# Side-chain swaps in a nanobody against a Kingella negevensis protein

The target was a winged helix-turn-helix domain-containing protein from Kingella negevensis.

Target sequence: MESKLSPQNQEILAILQSGKPLTVYEMHIMGINGATARIRELRDMGYNIVSNKRKHINKHGRAVTTVIYTLGA

Starting nanobody sequence: QVQLQESGGGLVQPGGSLRLSCAASGRTLSGGLGSWFRQAPGKEREFVAVALRNGDIAFYADSVQGRFTVSRDDAKNTVYLQMNSLKPEDTAVYYCAIIKPPPYGPSEFYWGQGTQVTVSS

This is the structural model for those sequences.
Amino acid sequence: MESKLSPQNQEILAILQSGKPLTVYEMHIMGINGATARIRELRDMGYNIVSNKRKHINKHGRAVTTVIYTLGA
Amino acid sequence: QVQLQESGGGLVQPGGSLRLSCAASGRTLSGGLGSWFRQAPGKEREFVAVALRNGDIAFYADSVQGRFTVSRDDAKNTVYLQMNSLKPEDTAVYYCAIIKPPPYGPSEFYWGQGTQVTVSS
Repeated sequence: MESKLSPQNQEILAILQSGKPLTVYEMHIMGINGATARIRELRDMGYNIVSNKRKHINKHGRAVTTVIYTLGA
Repeated sequence: QVQLQESGGGLVQPGGSLRLSCAASGRTLSGGLGSWFRQAPGKEREFVAVALRNGDIAFYADSVQGRFTVSRDDAKNTVYLQMNSLKPEDTAVYYCAIIKPPPYGPSEFYWGQGTQVTVSS
């Protein structure tokens, strides 16, 4: 029996299904402040969400590492 | 029956602009996400842009960020893609898709037939 998806999880899943990777920052822009908890909920429902780390230089010139989520097969 | 109709494709010179439209039948866009994908010859279809249910928020593929703008008009049940600073690499068939996230399970995708965009001298 599948659990009902919250509106936030519905949008996250839809975006990941499109093939667009999501970062925590992008989820924050969506108004989702609990990105890790939402990803855990989706994984608990059986979705294969893969976490990767990406290093980049932010707009202040600092090297940062961010987590990128993708939907796996 | 859901129907999506793309328009606005064509031939344009590098640096030019095109505006794609995607009119959906009924109220198909309501409660869903408006999106665009593209497929170049010999390549897999790829994500281009998505407009969230809150029309102020959109995400883009890295290759088009800053040049393309997706928007939606829920009253007209229409999704748009404004393409500026076009490059030959943007040549592809562009597909509109409306993504419907149900309360249970994965989202449903409703696809248009595609419109050709060719960027060439």

All structures and binding outcomes described here were computed predictions, and none was measured experimentally.

## CDR2 and CDR3 along the target's first helix

With R53->N and S107->V, the binder was predicted to be far looser than the starting design, the first incumbent (each chain is numbered sequentially). Binder R53 had formed a salt bridge with target E11 and a hydrogen bond to the backbone of target P7, whereas the shorter, neutral asparagine hardly reached E11. Valine added packing against target L13 but lost both hydrogen bonds to target Q17. Either swap could have caused the decline.

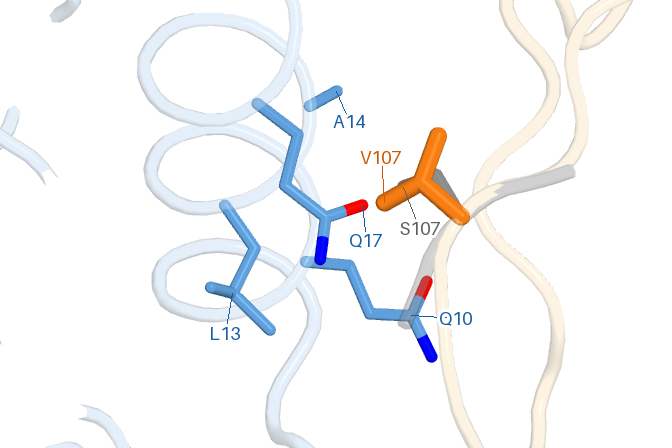
S107->V beside target Q10, L13, A14 and Q17, with the old side chain gray, the new one orange and target residues blue. Here and below, any dashes link polar atoms that lie close in one sampled model; the text counts only contacts that most of the models share.

If L52->S and P106->V were introduced, binding was expected to weaken. Binder L52 had rested against target E11, I15 and M30, while serine only grazed E11. Position 106 was peripheral before and after, making lost hydrophobic contact at 52 the likelier cause.

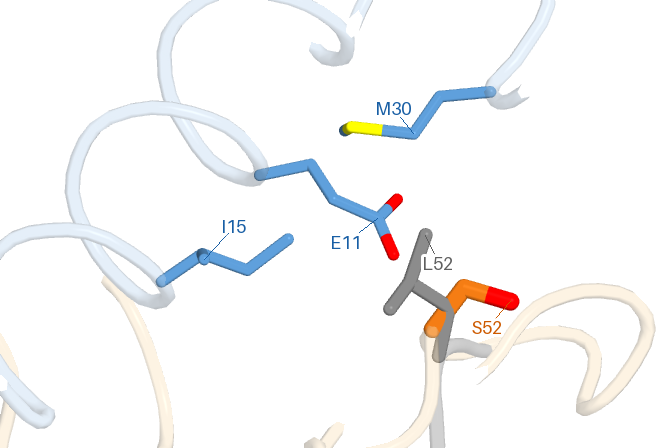
L52->S beside target E11, I15 and M30.

The P101->L and S107->A variant, set against the incumbent, was a stronger predicted binder, and both swaps were carried forward. Leucine lay against target Q10, as proline had. Alanine kept the packing on target A14 and the backbone hydrogen bond to target Q17, giving up only serine's side-chain bond. Binder R53 also gained a backbone hydrogen bond to target E11. Neither swap could be credited alone.

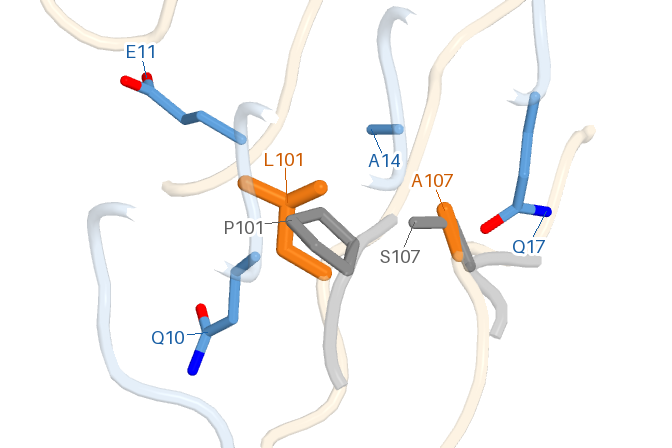
S107->A and P101->L beside target Q10, E11, A14 and Q17.

When L33->F and R53->Y were introduced, the modelled complex was far weaker. Phenylalanine made fuller contact with target E11 and A14 than leucine had. Tyrosine hydrogen-bonded to E11 but lost the salt bridge and the bond to target P7, suggesting that extra packing could not replace the charge pair.

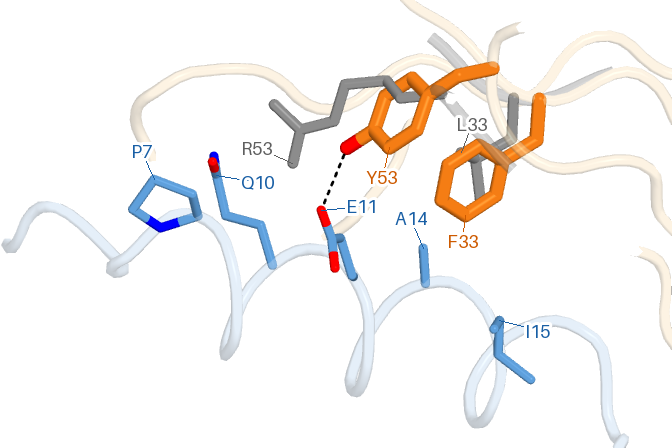
R53->Y and L33->F beside target P7, Q10, E11, A14 and I15.

In the predictions, G34->A with the reversions L101->P and A107->S appeared to compromise binding severely. Serine regained its side-chain bond to target Q17 and proline touched target Q10 and A14, while binder R53 lost its backbone bond to target E11. Position 34 had no stable target contact in either form, so any effect there was presumably indirect.

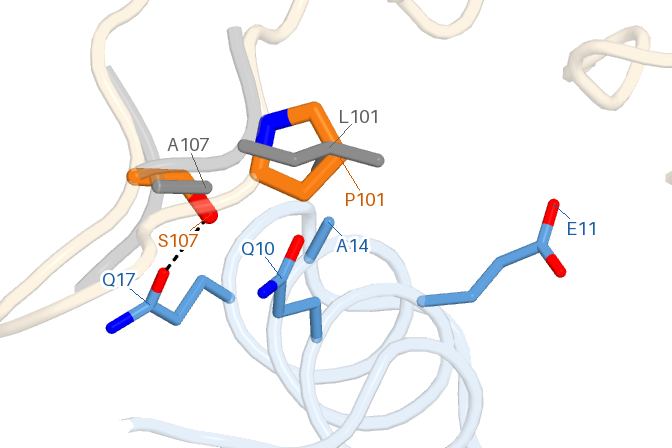
A107->S and L101->P beside target Q10, E11, A14 and Q17.

L52->Y and G105->L, when placed in the incumbent, shifted predicted binding very unfavorably. Tyrosine kept contact with target I15 and M30 and added a hydrogen bond to target E11, and the backbone at 105 bonded to target Q10. However, binder R53 lost its hydrogen bonds to target P7 and E11, and binder F47 left target S18. The added bulk may have displaced these contacts.

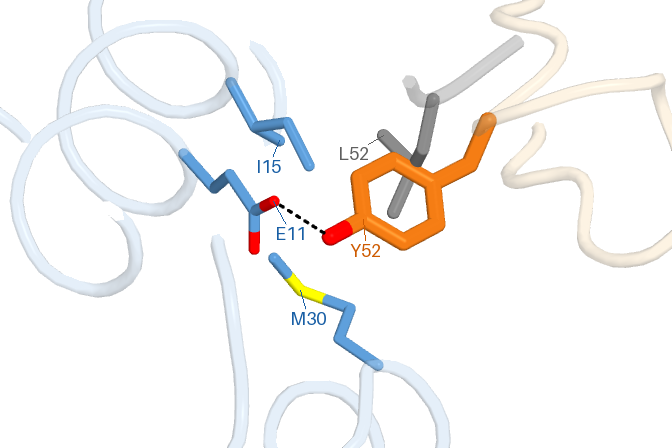
L52->Y beside target E11, I15 and M30.

## The CDR3 loop and the target's N-terminal segment

With L101->I, P102->Q and P103->R, the binder was predicted to be on par with the incumbent, which was retained. Isoleucine still met target Q10, and position 102 remained marginal. Arginine brought a like charge near target K4, yet preserved the packing there and the backbone-to-backbone hydrogen bond with target L5. That bond needs no particular side chain, which may explain the tolerance.

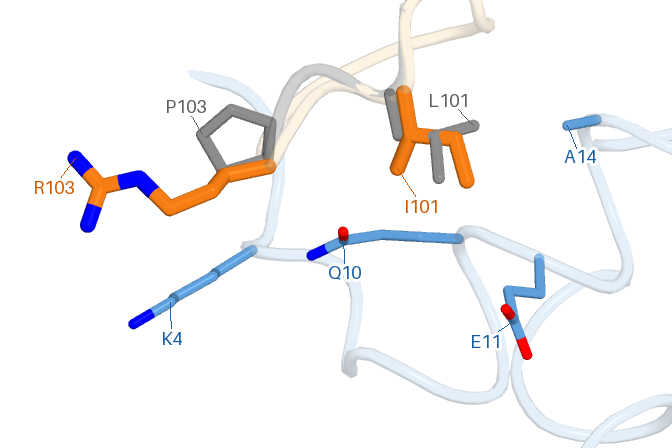
P103->R and L101->I beside target K4, Q10, E11 and A14.

If Y104->G and A107->S were introduced, binding was expected to weaken. The ring of binder Y104 had covered target E2, S3 and K4, a surface that glycine could not fill. Serine hydrogen-bonded to target Q17 but lacked alanine's backbone bond and its contact with target A14. Lost packing at either site plausibly contributed.

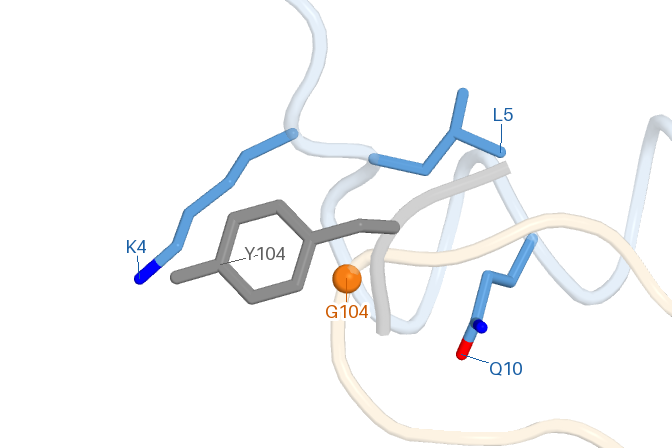
Y104->G beside target K4, L5 and Q10, with the old binder laid onto the new pose.

The G105->R and A107->L variant was a much weaker predicted binder than the incumbent. Arginine found no lasting partner where glycine had skimmed target L5, L13 and Y47. Leucine reached target L13 but lost the backbone bond to target Q17, as valine had earlier, suggesting that larger side chains at 107 disturbed this part of the loop.

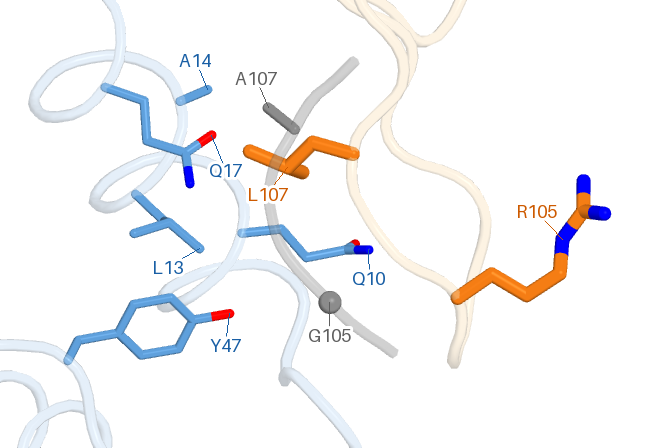
A107->L and G105->R beside target Q10, L13, A14, Q17 and Y47.

When I57->L, P103->L and G105->L were introduced, the computed complex was far weaker. Binder L57 kept target I29 and added M30, but position 103 lost both its packing against target K4 and its backbone pairing with target L5. The binder backbone at 102 and 105 bonded to target Q10 instead, consistent with a shifted loop.

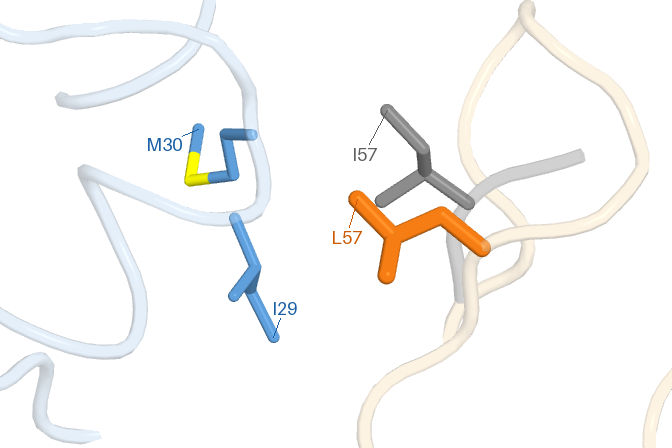
I57->L beside target I29 and M30.

As modelled, Y104->F with G105->E appeared to impair binding greatly. Phenylalanine, which lacks tyrosine's hydroxyl, retained target K4 but not E2 or S3. The backbone at 102 and 105 again bonded to target Q10. Every replacement of G105 had accompanied a large decline, so the loop may depend on glycine's small size or flexibility, although no variant isolated this.

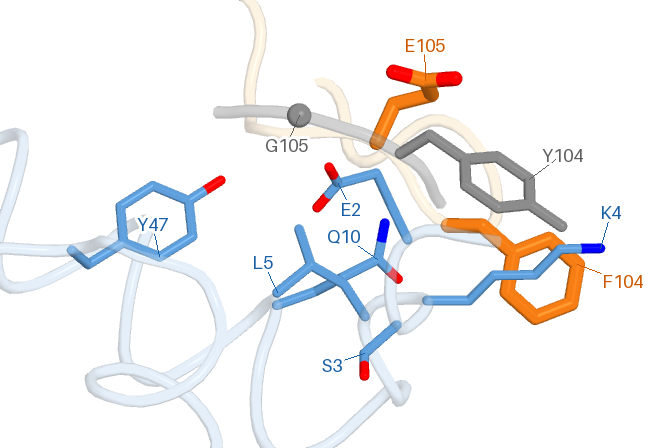
Y104->F and G105->E beside target E2, S3, K4, L5, Q10 and Y47.

## The surface around target E11, I15, S18 and M30

L52->N, F59->T and L101->I, placed in the incumbent, shifted predicted binding very unfavorably. No reliable pose emerged, so the new contacts were unknown. Binder L52 and F59 had both covered target I15 and M30, with F59 extending to target K20, E26 and I29. Small polar side chains probably suited this largely hydrophobic patch poorly.

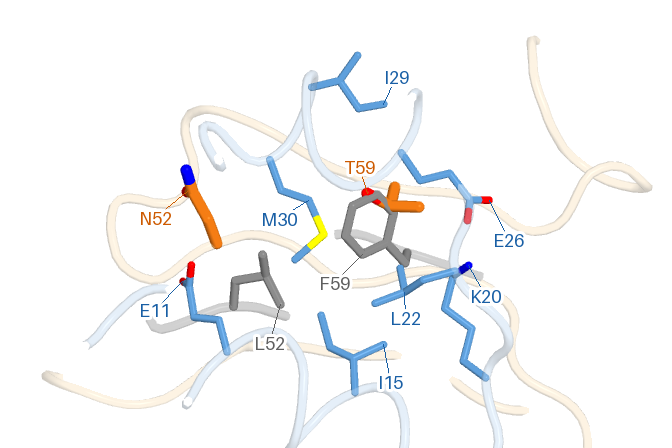
F59->T and L52->N with target E11, I15, K20, L22, E26, I29 and M30.

With R53->E and F109->A, the binder was predicted to be far looser and could not be placed with confidence. In the incumbent's pose, glutamate would face the like charge of target E11, and alanine would remove the ring that lay against target Q17 and S18. Both explanations remained inferences.

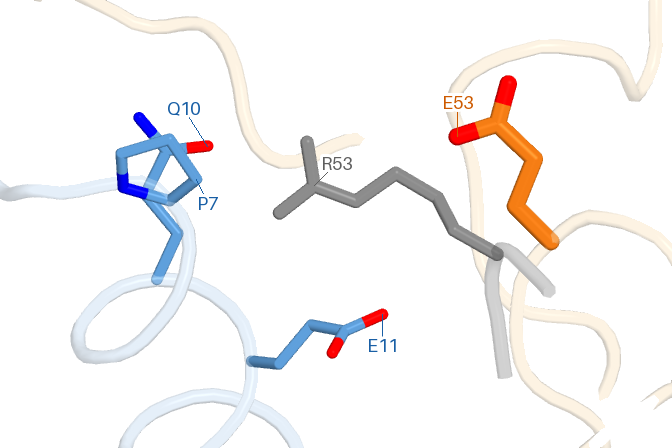
R53->E beside target P7, Q10 and E11, with the variant laid onto the earlier design's pose.

If L52->I and F59->L were introduced, binding was expected to stay about the same, and the incumbent was kept. Isoleucine held target M30 but not I15, while leucine at 59 preserved contact with target I15, K20, E26 and M30. An aromatic ring at 59 therefore seemed dispensable when the patch stayed covered.

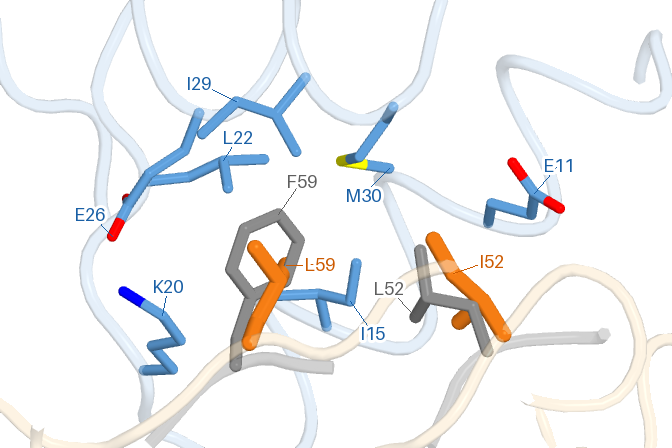
F59->L and L52->I beside target E11, I15, K20, L22, E26, I29 and M30.

The F59->I and F109->Y variant, compared with the incumbent, was a far weaker predicted binder. Isoleucine, which branches closer to the backbone than leucine, kept only target E26 and M30, losing I15, K20 and I29. Tyrosine exchanged packing against target Q17 and S18 for a hydrogen bond to the backbone of target A14. Reduced coverage at either site may have been responsible.

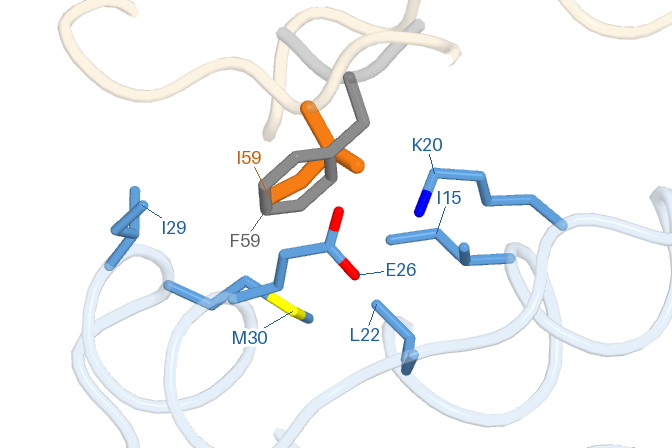
F59->I beside target I15, K20, L22, E26, I29 and M30.

When R53->N, F59->M and P106->I were introduced, the modelled complex was much weaker. Asparagine again forfeited the salt bridge to target E11, methionine gained target L22 but lost I15 and I29, and position 106 stayed peripheral. The result fitted a need for the charge pair, for coverage of I15, or for both.

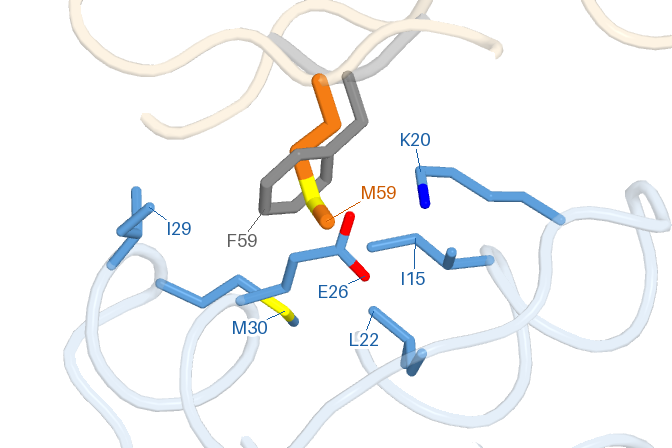
F59->M beside target I15, K20, L22, E26, I29 and M30.

## CDR3 beside target K4 and Q10

In the predictions, R53->Y, L101->Y and Y104->W together appeared to compromise binding severely. The swaps removed the arginine paired with target E11 and enlarged the side chains that had met target Q10 and E2 to K4. Without a dependable pose, contacts could not show which change mattered.

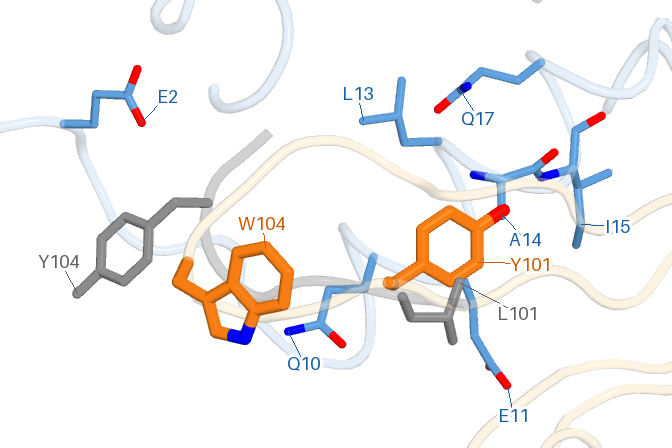
L101->Y and Y104->W beside target E2, Q10, E11, L13, A14, I15 and Q17, with the variant laid onto the earlier design's pose.

G32->S, P102->Q and P103->S, when placed in the incumbent, shifted predicted binding favorably, and all were carried forward. Position 32 still made no stable contact, and 102 still only brushed target L5 and Q10. Serine at 103 kept proline's packing against target K4 and its backbone pairing with L5. Binder R53 lost its hydrogen bonds to target P7 and E11 but retained the salt bridge. The contacts did not explain the gain.

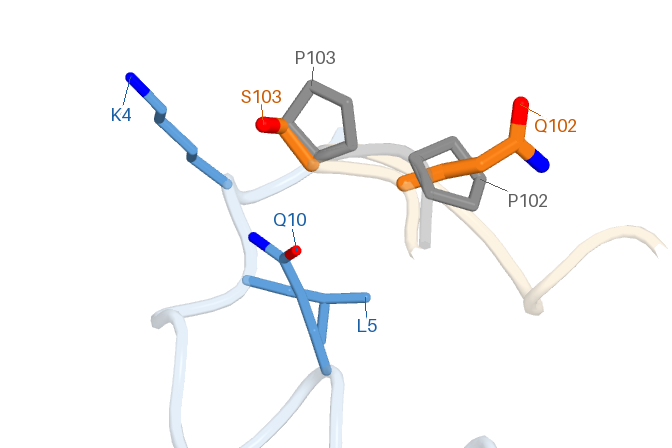
P103->S and P102->Q beside target K4, L5 and Q10.

## The whole interface

The best design carried G32->S, P101->L, P102->Q, P103->S and S107->A. It was predicted to bind far better than the starting nanobody, with a confidently modelled interface.

Final sequence: QVQLQESGGGLVQPGGSLRLSCAASGRTLSGSLGSWFRQAPGKEREFVAVALRNGDIAFYADSVQGRFTVSRDDAKNTVYLQMNSLKPEDTAVYYCAIIKLQSYGPAEFYWGQGTQVTVSS

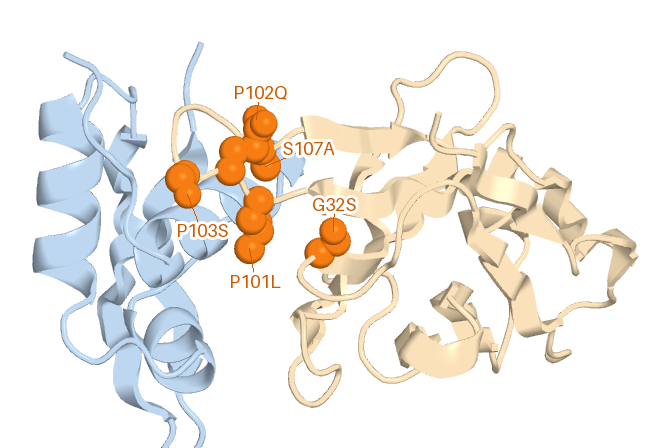
The final complex, with the target pale blue, the binder pale orange and side chains that differ from the start as orange spheres.

Because swaps always came in combination, preferences at single positions were inferred. In CDR2, the predictions favored arginine at 53 opposite target E11, where the salt bridge seemed more important than the accompanying hydrogen bonds. They also favored hydrophobic coverage of target I15, I29 and M30, using leucine or isoleucine at 52, isoleucine at 57, and phenylalanine or leucine at 59. Framework F37 and F47, never varied, lay against target S18.

In CDR3, they favored an aliphatic residue at 101 against target Q10, a residue at 103 that preserved backbone pairing with target L5, and tyrosine at 104 across target E2 to K4. Glycine was preferred at 105, alanine at 107 against target A14, and phenylalanine at 109 against target Q17 and S18. The predictions argued against removing the positive charge at 53, placing polar residues at 52 or 59, adding bulk at 105 or 107, and trading established packing for an extra hydrogen bond.